Minibinder variants against cell division protein ZapA

The target is cell division protein ZapA from Gammaproteobacteria.

Target sequence: MKEDYITITICDQDYKIKCDESELELLNKSAAFLDIKMSEIKKVSPTMTKDKIAVMAALNIISLYLNKEEELQEFQNVSSEIESLQNSLKLEGFDE

Starting binder sequence: DGPLLVAAVRLIALILAQNGGEDGKRVAREVNDALDEGERLGPSAIPEAAEEAARLFSRYLEND

The predicted pose of the binder on its target:
């Protein structure tokens, strides 16, 4: 597939982005999410410059991502403990 | 999710590069480099790449 440009709008400014057709859906989803976060920050701090609004949004998004990774890691640890117990007790079938 | 995070952070780097002057362009480049490395190493490296991006963005806010 050939590369193409799309125009996205974030906080009332257009950005022209080179994007593969396979990445288009992901790019649109991320742009919409970012617009929401930046708009929230702009509403609270109307005089903040776009560069700072963007960076504040970035820190928020990264924090949300890392928190979800901690939750996933905790689930994976429990799953690993269950597998270890099953092996030790030679359980038949699955408990969960 | 990892791919959504990377896409969003790359968009933020673009915004920063266009609105943050020379300091913004430098931080944007450093953030993209960190994401490129995380993607090269695979999904398990994305949390570490995200932490590096956060450190870089935090430094930008401190330098006004």
């Amino acid at each position: 597939m050939k590369e193409d440009y799309i125009t996205i709008t974030i906080c009332d400014q257009d950005y022209k982005i080179k994007c593969d057709e396979s990445e288009l859906e992901l790019l649109n989803k991320s742009a919409a999410f970012l617009d929401i976060k930046m708009s929230e920050i702009k509403k609270v701090s109307p005089t903040m410059t776009k560069d700072k609004i963007a960076v504040m949004a970035a820190l928020n998004i990264i924090s949300l991502y890392l928190n979800k990774e901690e939750e996933l890691q905790e689930f994976q640890n429990v799953s690993s403990e269950i597998e270890s117990l099953q092996n030790s007790l030679k359980l038949e079938g699955f408990d969960e | 999710d990892g791919p959504l995070l990377v896409a969003a952070v790359r968009l933020i780097a673009l915004i920063l590069a266009q609105n943050g002057g020379e300091d913004g362009k430098r931080v944007a480049r450093e953030v993209n480099d960190a994401l490129d490395e995380g993607e090269r190493l695979g999904p398990s490296a994305i949390p570490e790449a995200a932490e590096e991006a956060a450190r870089l963005f935090s430094r930008y806010l401190e330098n006004d």

All structures and binding effects described here are model predictions, not experimental findings.

Trial 1 makes the binder edits L4→M/L11→M, and the variant is predicted to perform on par with the starting design, which remains the baseline. Both positions are in helix 1. M11 lies against target I8, I17, L27, S30 and A31, as leucine does, while M4 keeps target L26 and S30 but loses K29. Methionine is hydrophobic and close to leucine in size, which probably explains the tolerance.

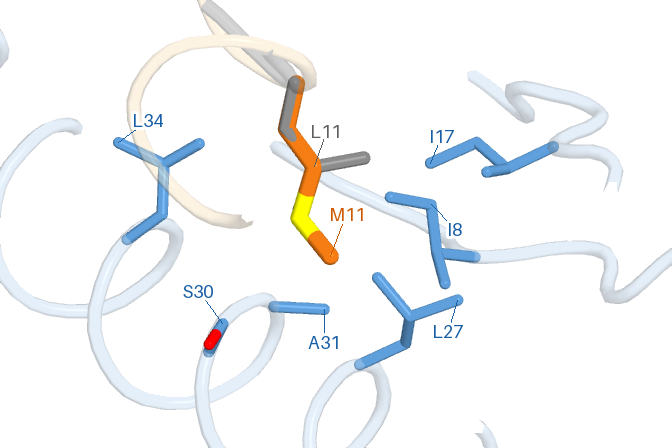
Binder edit L11→M, with the old side chain in gray, the new one in orange, and target I8, I17, L27, S30, A31 and L34 in blue. Only one of the repeated predictions is pictured each time, with dashes for its possible hydrogen bonds; a bond that most other predictions lack is treated as absent in the text.

Trial 2 is L5→I/I12→K, and predicted affinity is sharply down. In the baseline's helix 1, L5 rests on target I61, I62 and Y65, and I12 on target L34, A54 and A58. The variant cannot be placed reliably on the target, so its contacts are unknown. Burying a charged lysine among nonpolar residues is a likely cause, though the edits are not separated. Neither is kept.

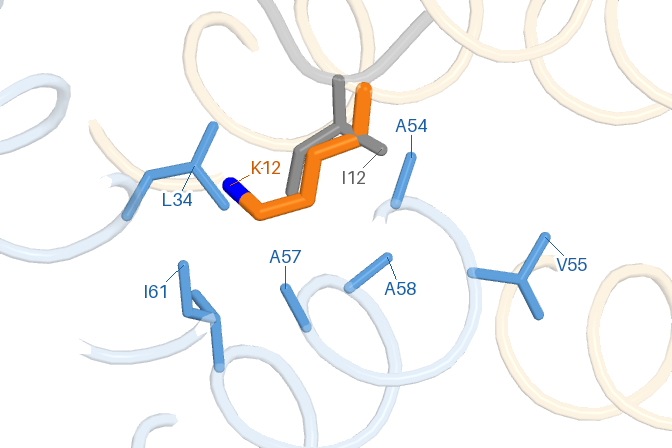
Binder edit I12→K, shown with target L34, A54, V55, A57, A58 and I61.

In trial 3, it would seem that L14→F/D64→P leaves predicted affinity where it was. F14, in helix 1, retains leucine's contacts with target Y15 and I17 and adds K16. At the binder's C-terminus, proline gives up the aspartate's salt bridge to target K52 and only grazes that residue. Either both changes matter little or they offset each other. The baseline stays.

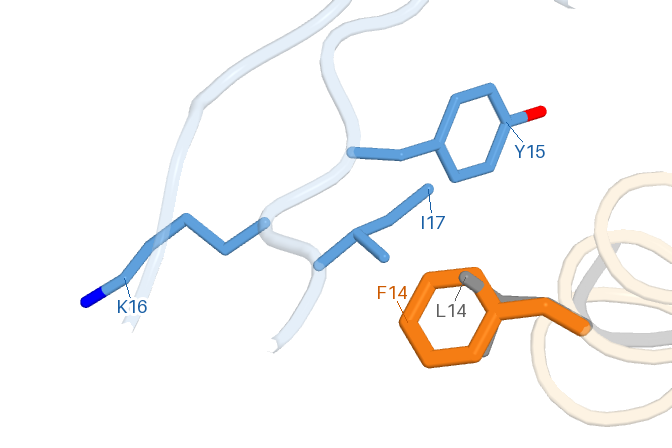
Binder edit L14→F beside target Y15, K16 and I17.

Trial 4 makes D1→S, and the variant is predicted to perform better against the target than the baseline. This residue sits in the binder's N-terminal loop and only brushes target Y65, whether it is aspartate or serine. The edit removes a negative charge, but the contacts do not explain the gain. D1→S is carried forward.

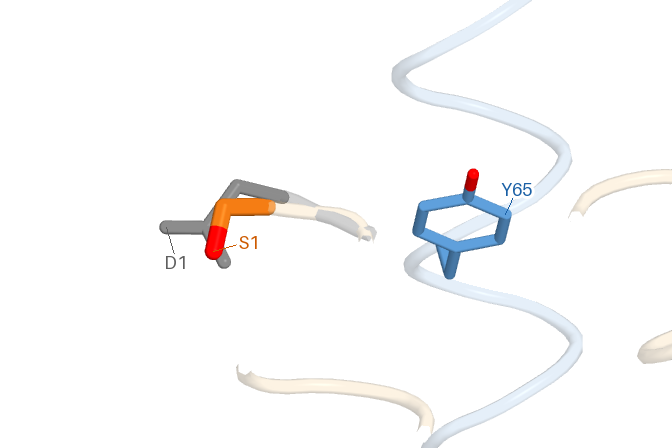
Binder edit D1→S near target Y65.

Trial 5 is G20→S/I46→M, and predicted affinity is flat. Position 20, in helix 1, has only marginal contact with target D51 before and after. In helix 3, I46 rests on target Y65, whereas M46 hardly reaches it, and binder P47 also loses its packing there. These particular contacts with the tyrosine appear to contribute little. The edits are dropped.

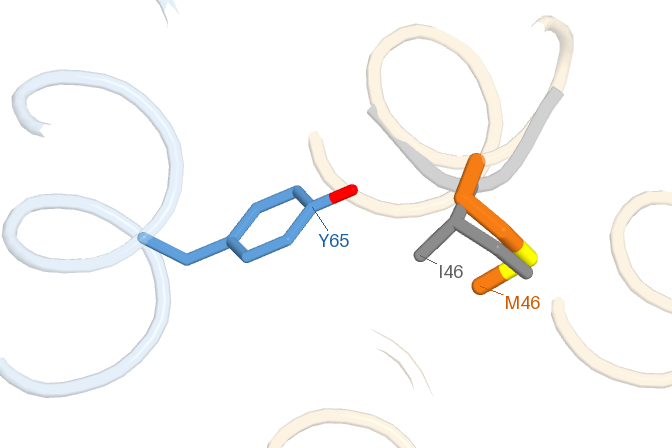
Binder edit I46→M with target Y65.

In trial 6, I12→W appears to leave predicted affinity lower. The tryptophan in helix 1 keeps isoleucine's contacts with target L34, A54 and A58 and spreads onto F33, K37, M38, A57 and I61. Touching more of the target need not mean fitting it better: the large, rigid ring probably crowds a place where the helices approach closely. The baseline keeps I12.

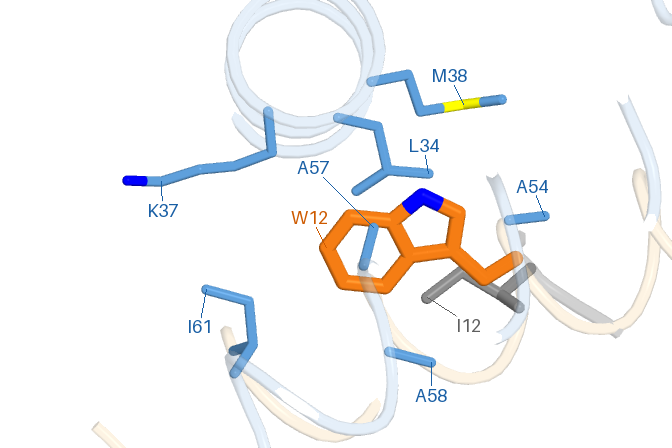
Binder edit I12→W among target L34, K37, M38, A54, A57, A58 and I61.

Trial 7 makes L5→M, and the variant is expected to bind about as well as the baseline. Leucine at this helix 1 position meets target I61, I62 and Y65, while methionine retains only Y65. This suggests that packing from position 5 onto the isoleucines is dispensable. The edit is not kept.

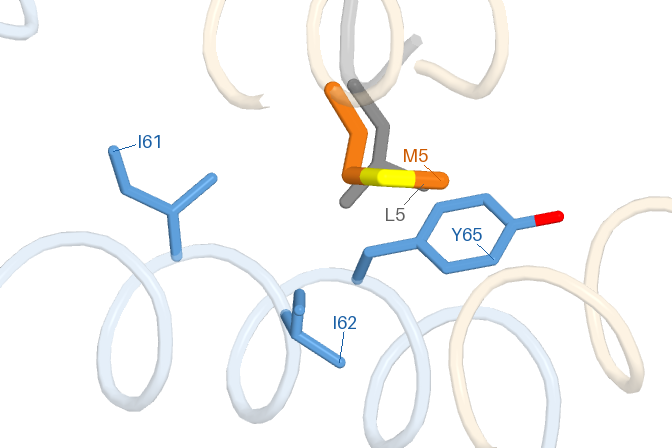
Binder edit L5→M beside target I61, I62 and Y65.

Trial 8 is L61→E, and computed affinity holds level. Near the end of helix 3, binder L61 lies against target K52 and V55. Glutamate only skims those residues and M56, with no salt bridge to the lysine despite its opposite charge. The position may be exposed enough to accept a charge at little cost. The baseline is unchanged.

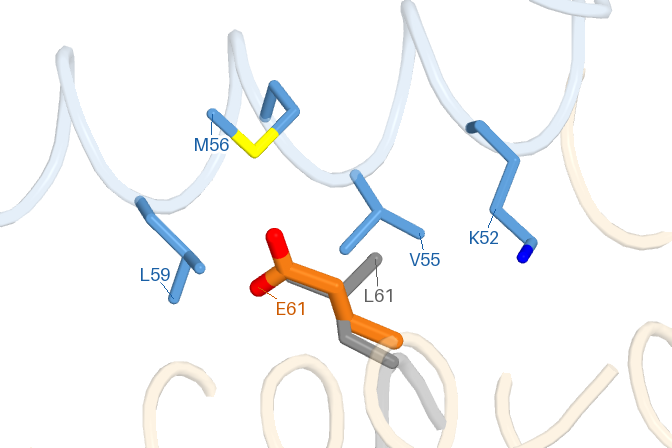
Binder edit L61→E with target K52, V55, M56 and L59.

In trial 9, it would seem that L4→M/A54→R leaves modelled affinity unchanged. In helix 1, M4 keeps target L26 and trades K29 and S30 for F33. In helix 3, R54 preserves alanine's contact with target I62 and adds a hydrogen bond to target S63, while binder F57 loses target L59. A surface hydrogen bond competes with water, which may be why it brings no net benefit. Neither edit is retained.

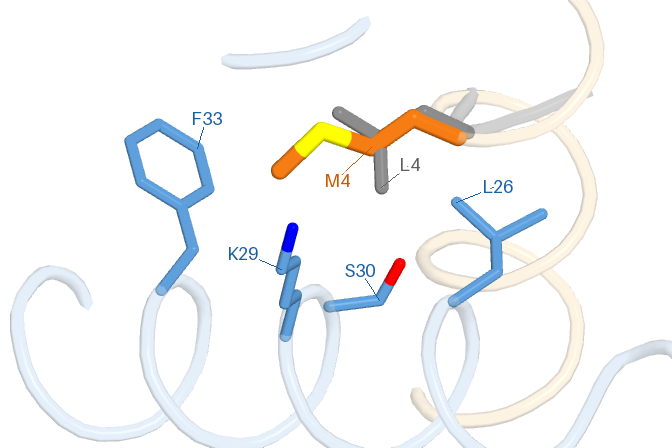
Binder edit L4→M near target L26, K29, S30 and F33.

Trial 10 makes L5→V/Y60→W, and the variant is predicted to match the baseline. The shorter V5 in helix 1 keeps target I61 and Y65 but not I62. W60, in helix 3, covers target D51, K52 and V55 as tyrosine does, without the hydrogen bond to D51. Binder L16, N19 and F57 also lose contact with target D51, K50 and I62, respectively. The contacts do not show why these losses are tolerated, though the larger ring may compensate. The baseline stays.

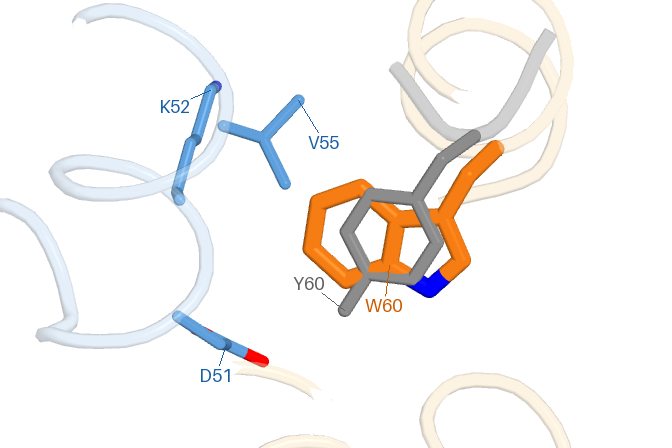
Binder edit Y60→W beside target D51, K52 and V55.

Trial 11 is I12→A, and predicted affinity is up. Where isoleucine meets target L34, A54 and A58, alanine meets only L34, and binder A8, a turn away in helix 1, now reaches target I61. A small side chain plausibly lets the helix settle more comfortably against the target, consistent with the result for tryptophan. Alanine also favors helices more than the β-branched isoleucine does. I12→A joins D1→S in the baseline.

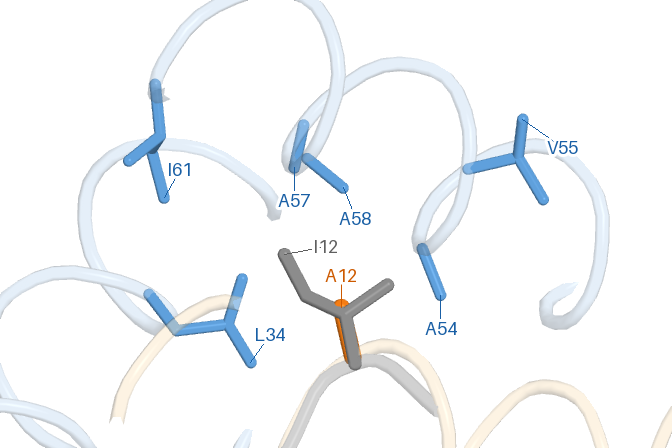
Binder edit I12→A among target L34, A54, V55, A57, A58 and I61.

In trial 12, A8→M seems to leave predicted affinity where it was. The longer side chain in helix 1 keeps target I61 and extends to S30 and F33, while binder P3 loses its contact with target L26. There appears to be room for a flexible residue here, but no net reward for filling it. A8 stays.

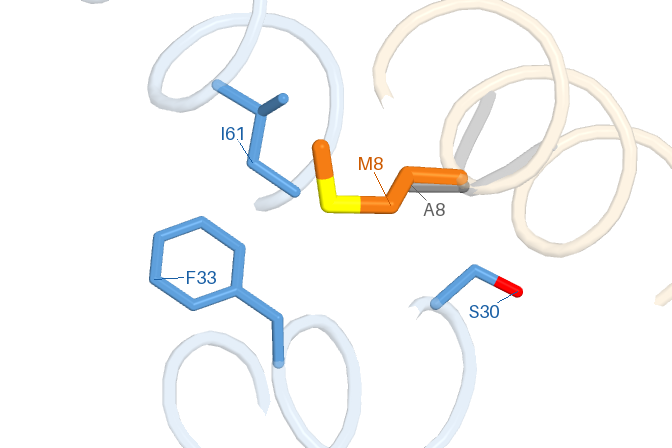
Binder edit A8→M with target S30, F33 and I61.

Trial 13 makes L16→F, and the variant is predicted to perform worse than the baseline. Both side chains reach from helix 1 to target D51 and V55. The differences lie in helix 3, where binder F57 loses target I62 and binder Y60 loses its packing against target D51 and V55. The bulkier ring may displace these neighbors without adding anything itself. L16 is retained.

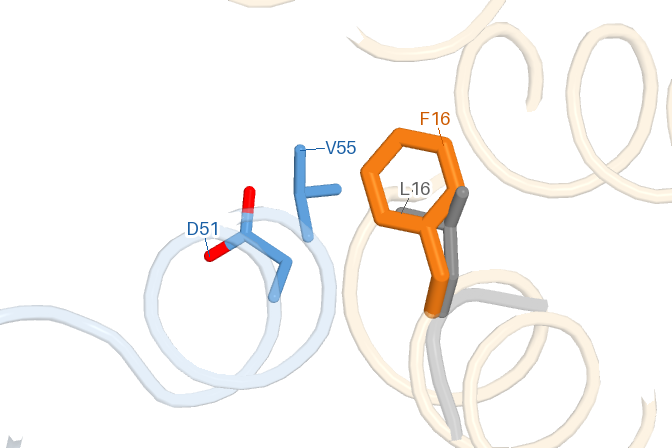
Binder edit L16→F beside target D51 and V55.

Trial 14 is L5→E/A50→L, and computed affinity is up. In helix 1, E5 keeps target I61 and Y65, gives up I62 and forms a salt bridge with target K68. In helix 3, L50 adds target I62 to alanine's contact with Y65. Binder L4 also gains target F33, while binder A8 loses target I61. The edits may be complementary, with leucine covering the hydrophobic spot that glutamate leaves, but neither can be credited alone. Both enter the baseline.

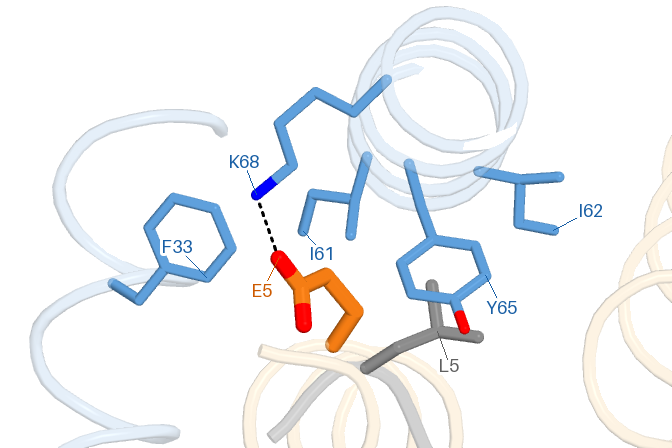
Binder edit L5→E with target F33, I61, I62, Y65 and K68.

In trial 15, it would seem that P3→L/A12→I leaves predicted affinity lower. At the start of helix 1, P3 rests on target L26, which L3 scarcely reaches. A12 meets target L34 and A54 in this baseline, and isoleucine adds A57 and A58. Binder L11 gains target L34, but the salt bridge from binder E5 to target K68 is lost. Renewed crowding at position 12 would agree with trial 11, although P3→L may contribute. Both edits are dropped.

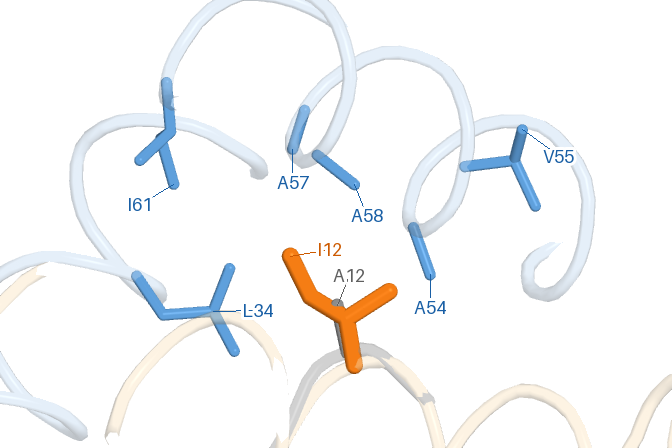
Binder edit A12→I among target L34, A54, V55, A57, A58 and I61.

Trial 16 makes L11→I/L50→F, and the variant's modelled binding is on par with the baseline. I11, in helix 1, keeps target I8, L27, S30 and A31 and adds L34. F50, in helix 3, covers target I62 and Y65 just as leucine does, and binder L16 picks up target D51. Both edited sites seem to accept hydrophobic side chains of different shapes. The baseline keeps its leucines.

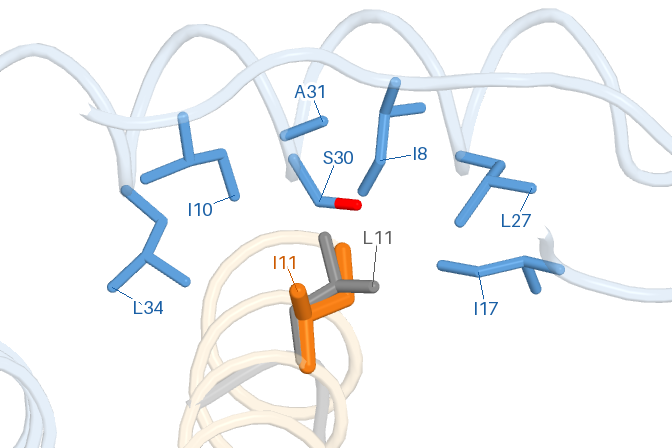
Binder edit L11→I with target I8, I10, I17, L27, S30, A31 and L34.

Trial 17 is A12→G, and predicted affinity is flat. Without alanine's methyl group, this helix 1 position has only faint contact with target L34 and A54. Binder A8 gains target S30, and binder E5 loses its salt bridge to target K68. The result suggests that smallness matters more than packing at position 12, and that the salt bridge is not essential. A12 stays.

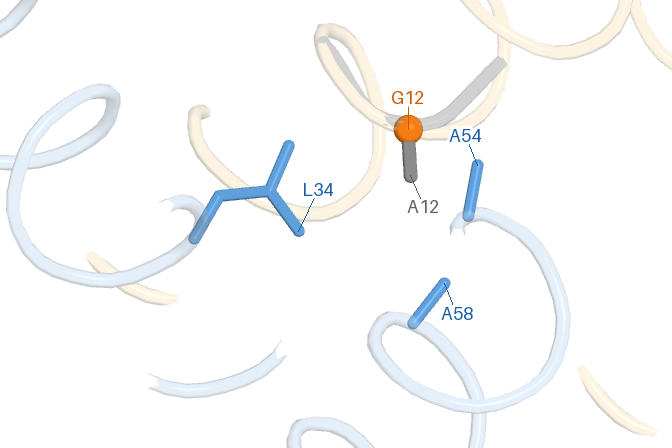
Binder edit A12→G near target L34, A54 and A58.

In trial 18, V9→I appears to leave computed affinity unchanged. Valine in helix 1 sits against target I62, and the slightly larger isoleucine also reaches I61. Meanwhile, binder E51 loses contact with target L66. The edit preserves a branched, nonpolar side chain against a nonpolar patch, which probably explains the similar result. It is not carried forward.

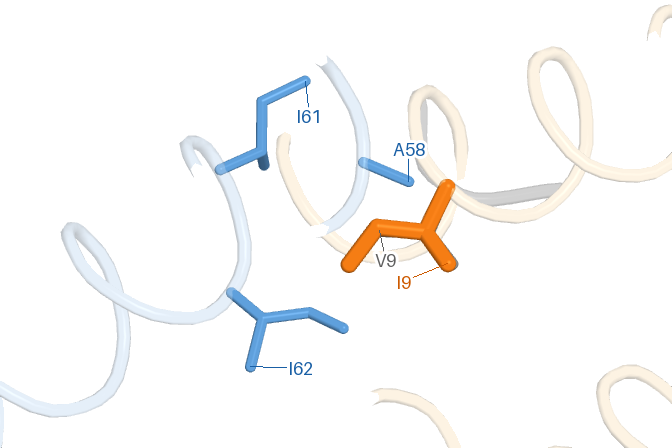
Binder edit V9→I beside target A58, I61 and I62.

Trial 19 makes I46→M alone, and the variant is predicted to perform on par with the baseline. As in trial 5, methionine in helix 3 largely gives up isoleucine's contact with target Y65. Binder V9, A12 and L16 gain contacts with target I61, A58 and D51, respectively, without a net benefit. Position 46 again looks peripheral, and the baseline stays.

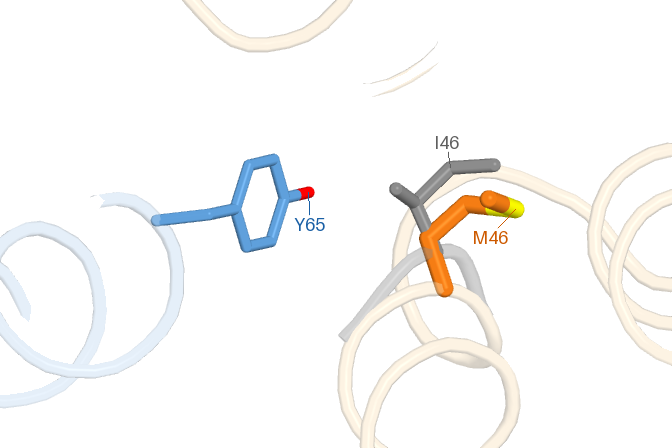
Binder edit I46→M next to target Y65.

The best design overall is the trial 14 variant, which carries D1→S/L5→E/I12→A/A50→L relative to the start. It is predicted to bind far better than the starting design, and its interface is modelled with confidence.

Final binder sequence: SGPLEVAAVRLAALILAQNGGEDGKRVAREVNDALDEGERLGPSAIPEALEEAARLFSRYLEND

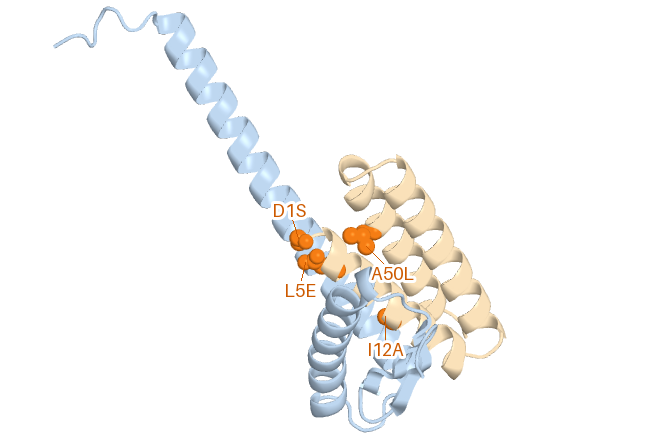
The whole final complex, with the target in pale blue, the binder in pale orange and the side chains that differ from the start as orange spheres.

The predictions favor a largely hydrophobic interface built from binder helices 1 and 3. On helix 1, L11 sits among target I8, L27, S30 and A31, with methionine and isoleucine tolerated in paired edits. Binder V9 covers target I62, L14 covers target I17, and L16 covers target V55. Binder position 12, facing target L34 and A54, does best when small: alanine is preferred to isoleucine, and glycine does about as well as alanine. Binder I15, against target I10, Y15, M38, K50 and A54, and binder F57, against target V55, A58, L59 and I62, also look central, although no trial edits them.

Around target I62, Y65 and K68, the predictions favor glutamate at binder position 5 together with leucine or phenylalanine at position 50. Near target D51 and V55, binder position 60 accepts either of the aromatic residues tried. Serine is preferred to aspartate at binder position 1, for reasons the contacts do not reveal. Binder positions 4, 8, 20, 46, 54, 61 and 64 tolerate the replacements tried, several of them only tested in pairs.

The predictions argue against bulk at binder position 12, probably against a charge there too, and against phenylalanine at position 16. Extra contacts alone do not reliably raise predicted affinity for this target, and the favored side chains appear to be those that fit the available space without disturbing their neighbors.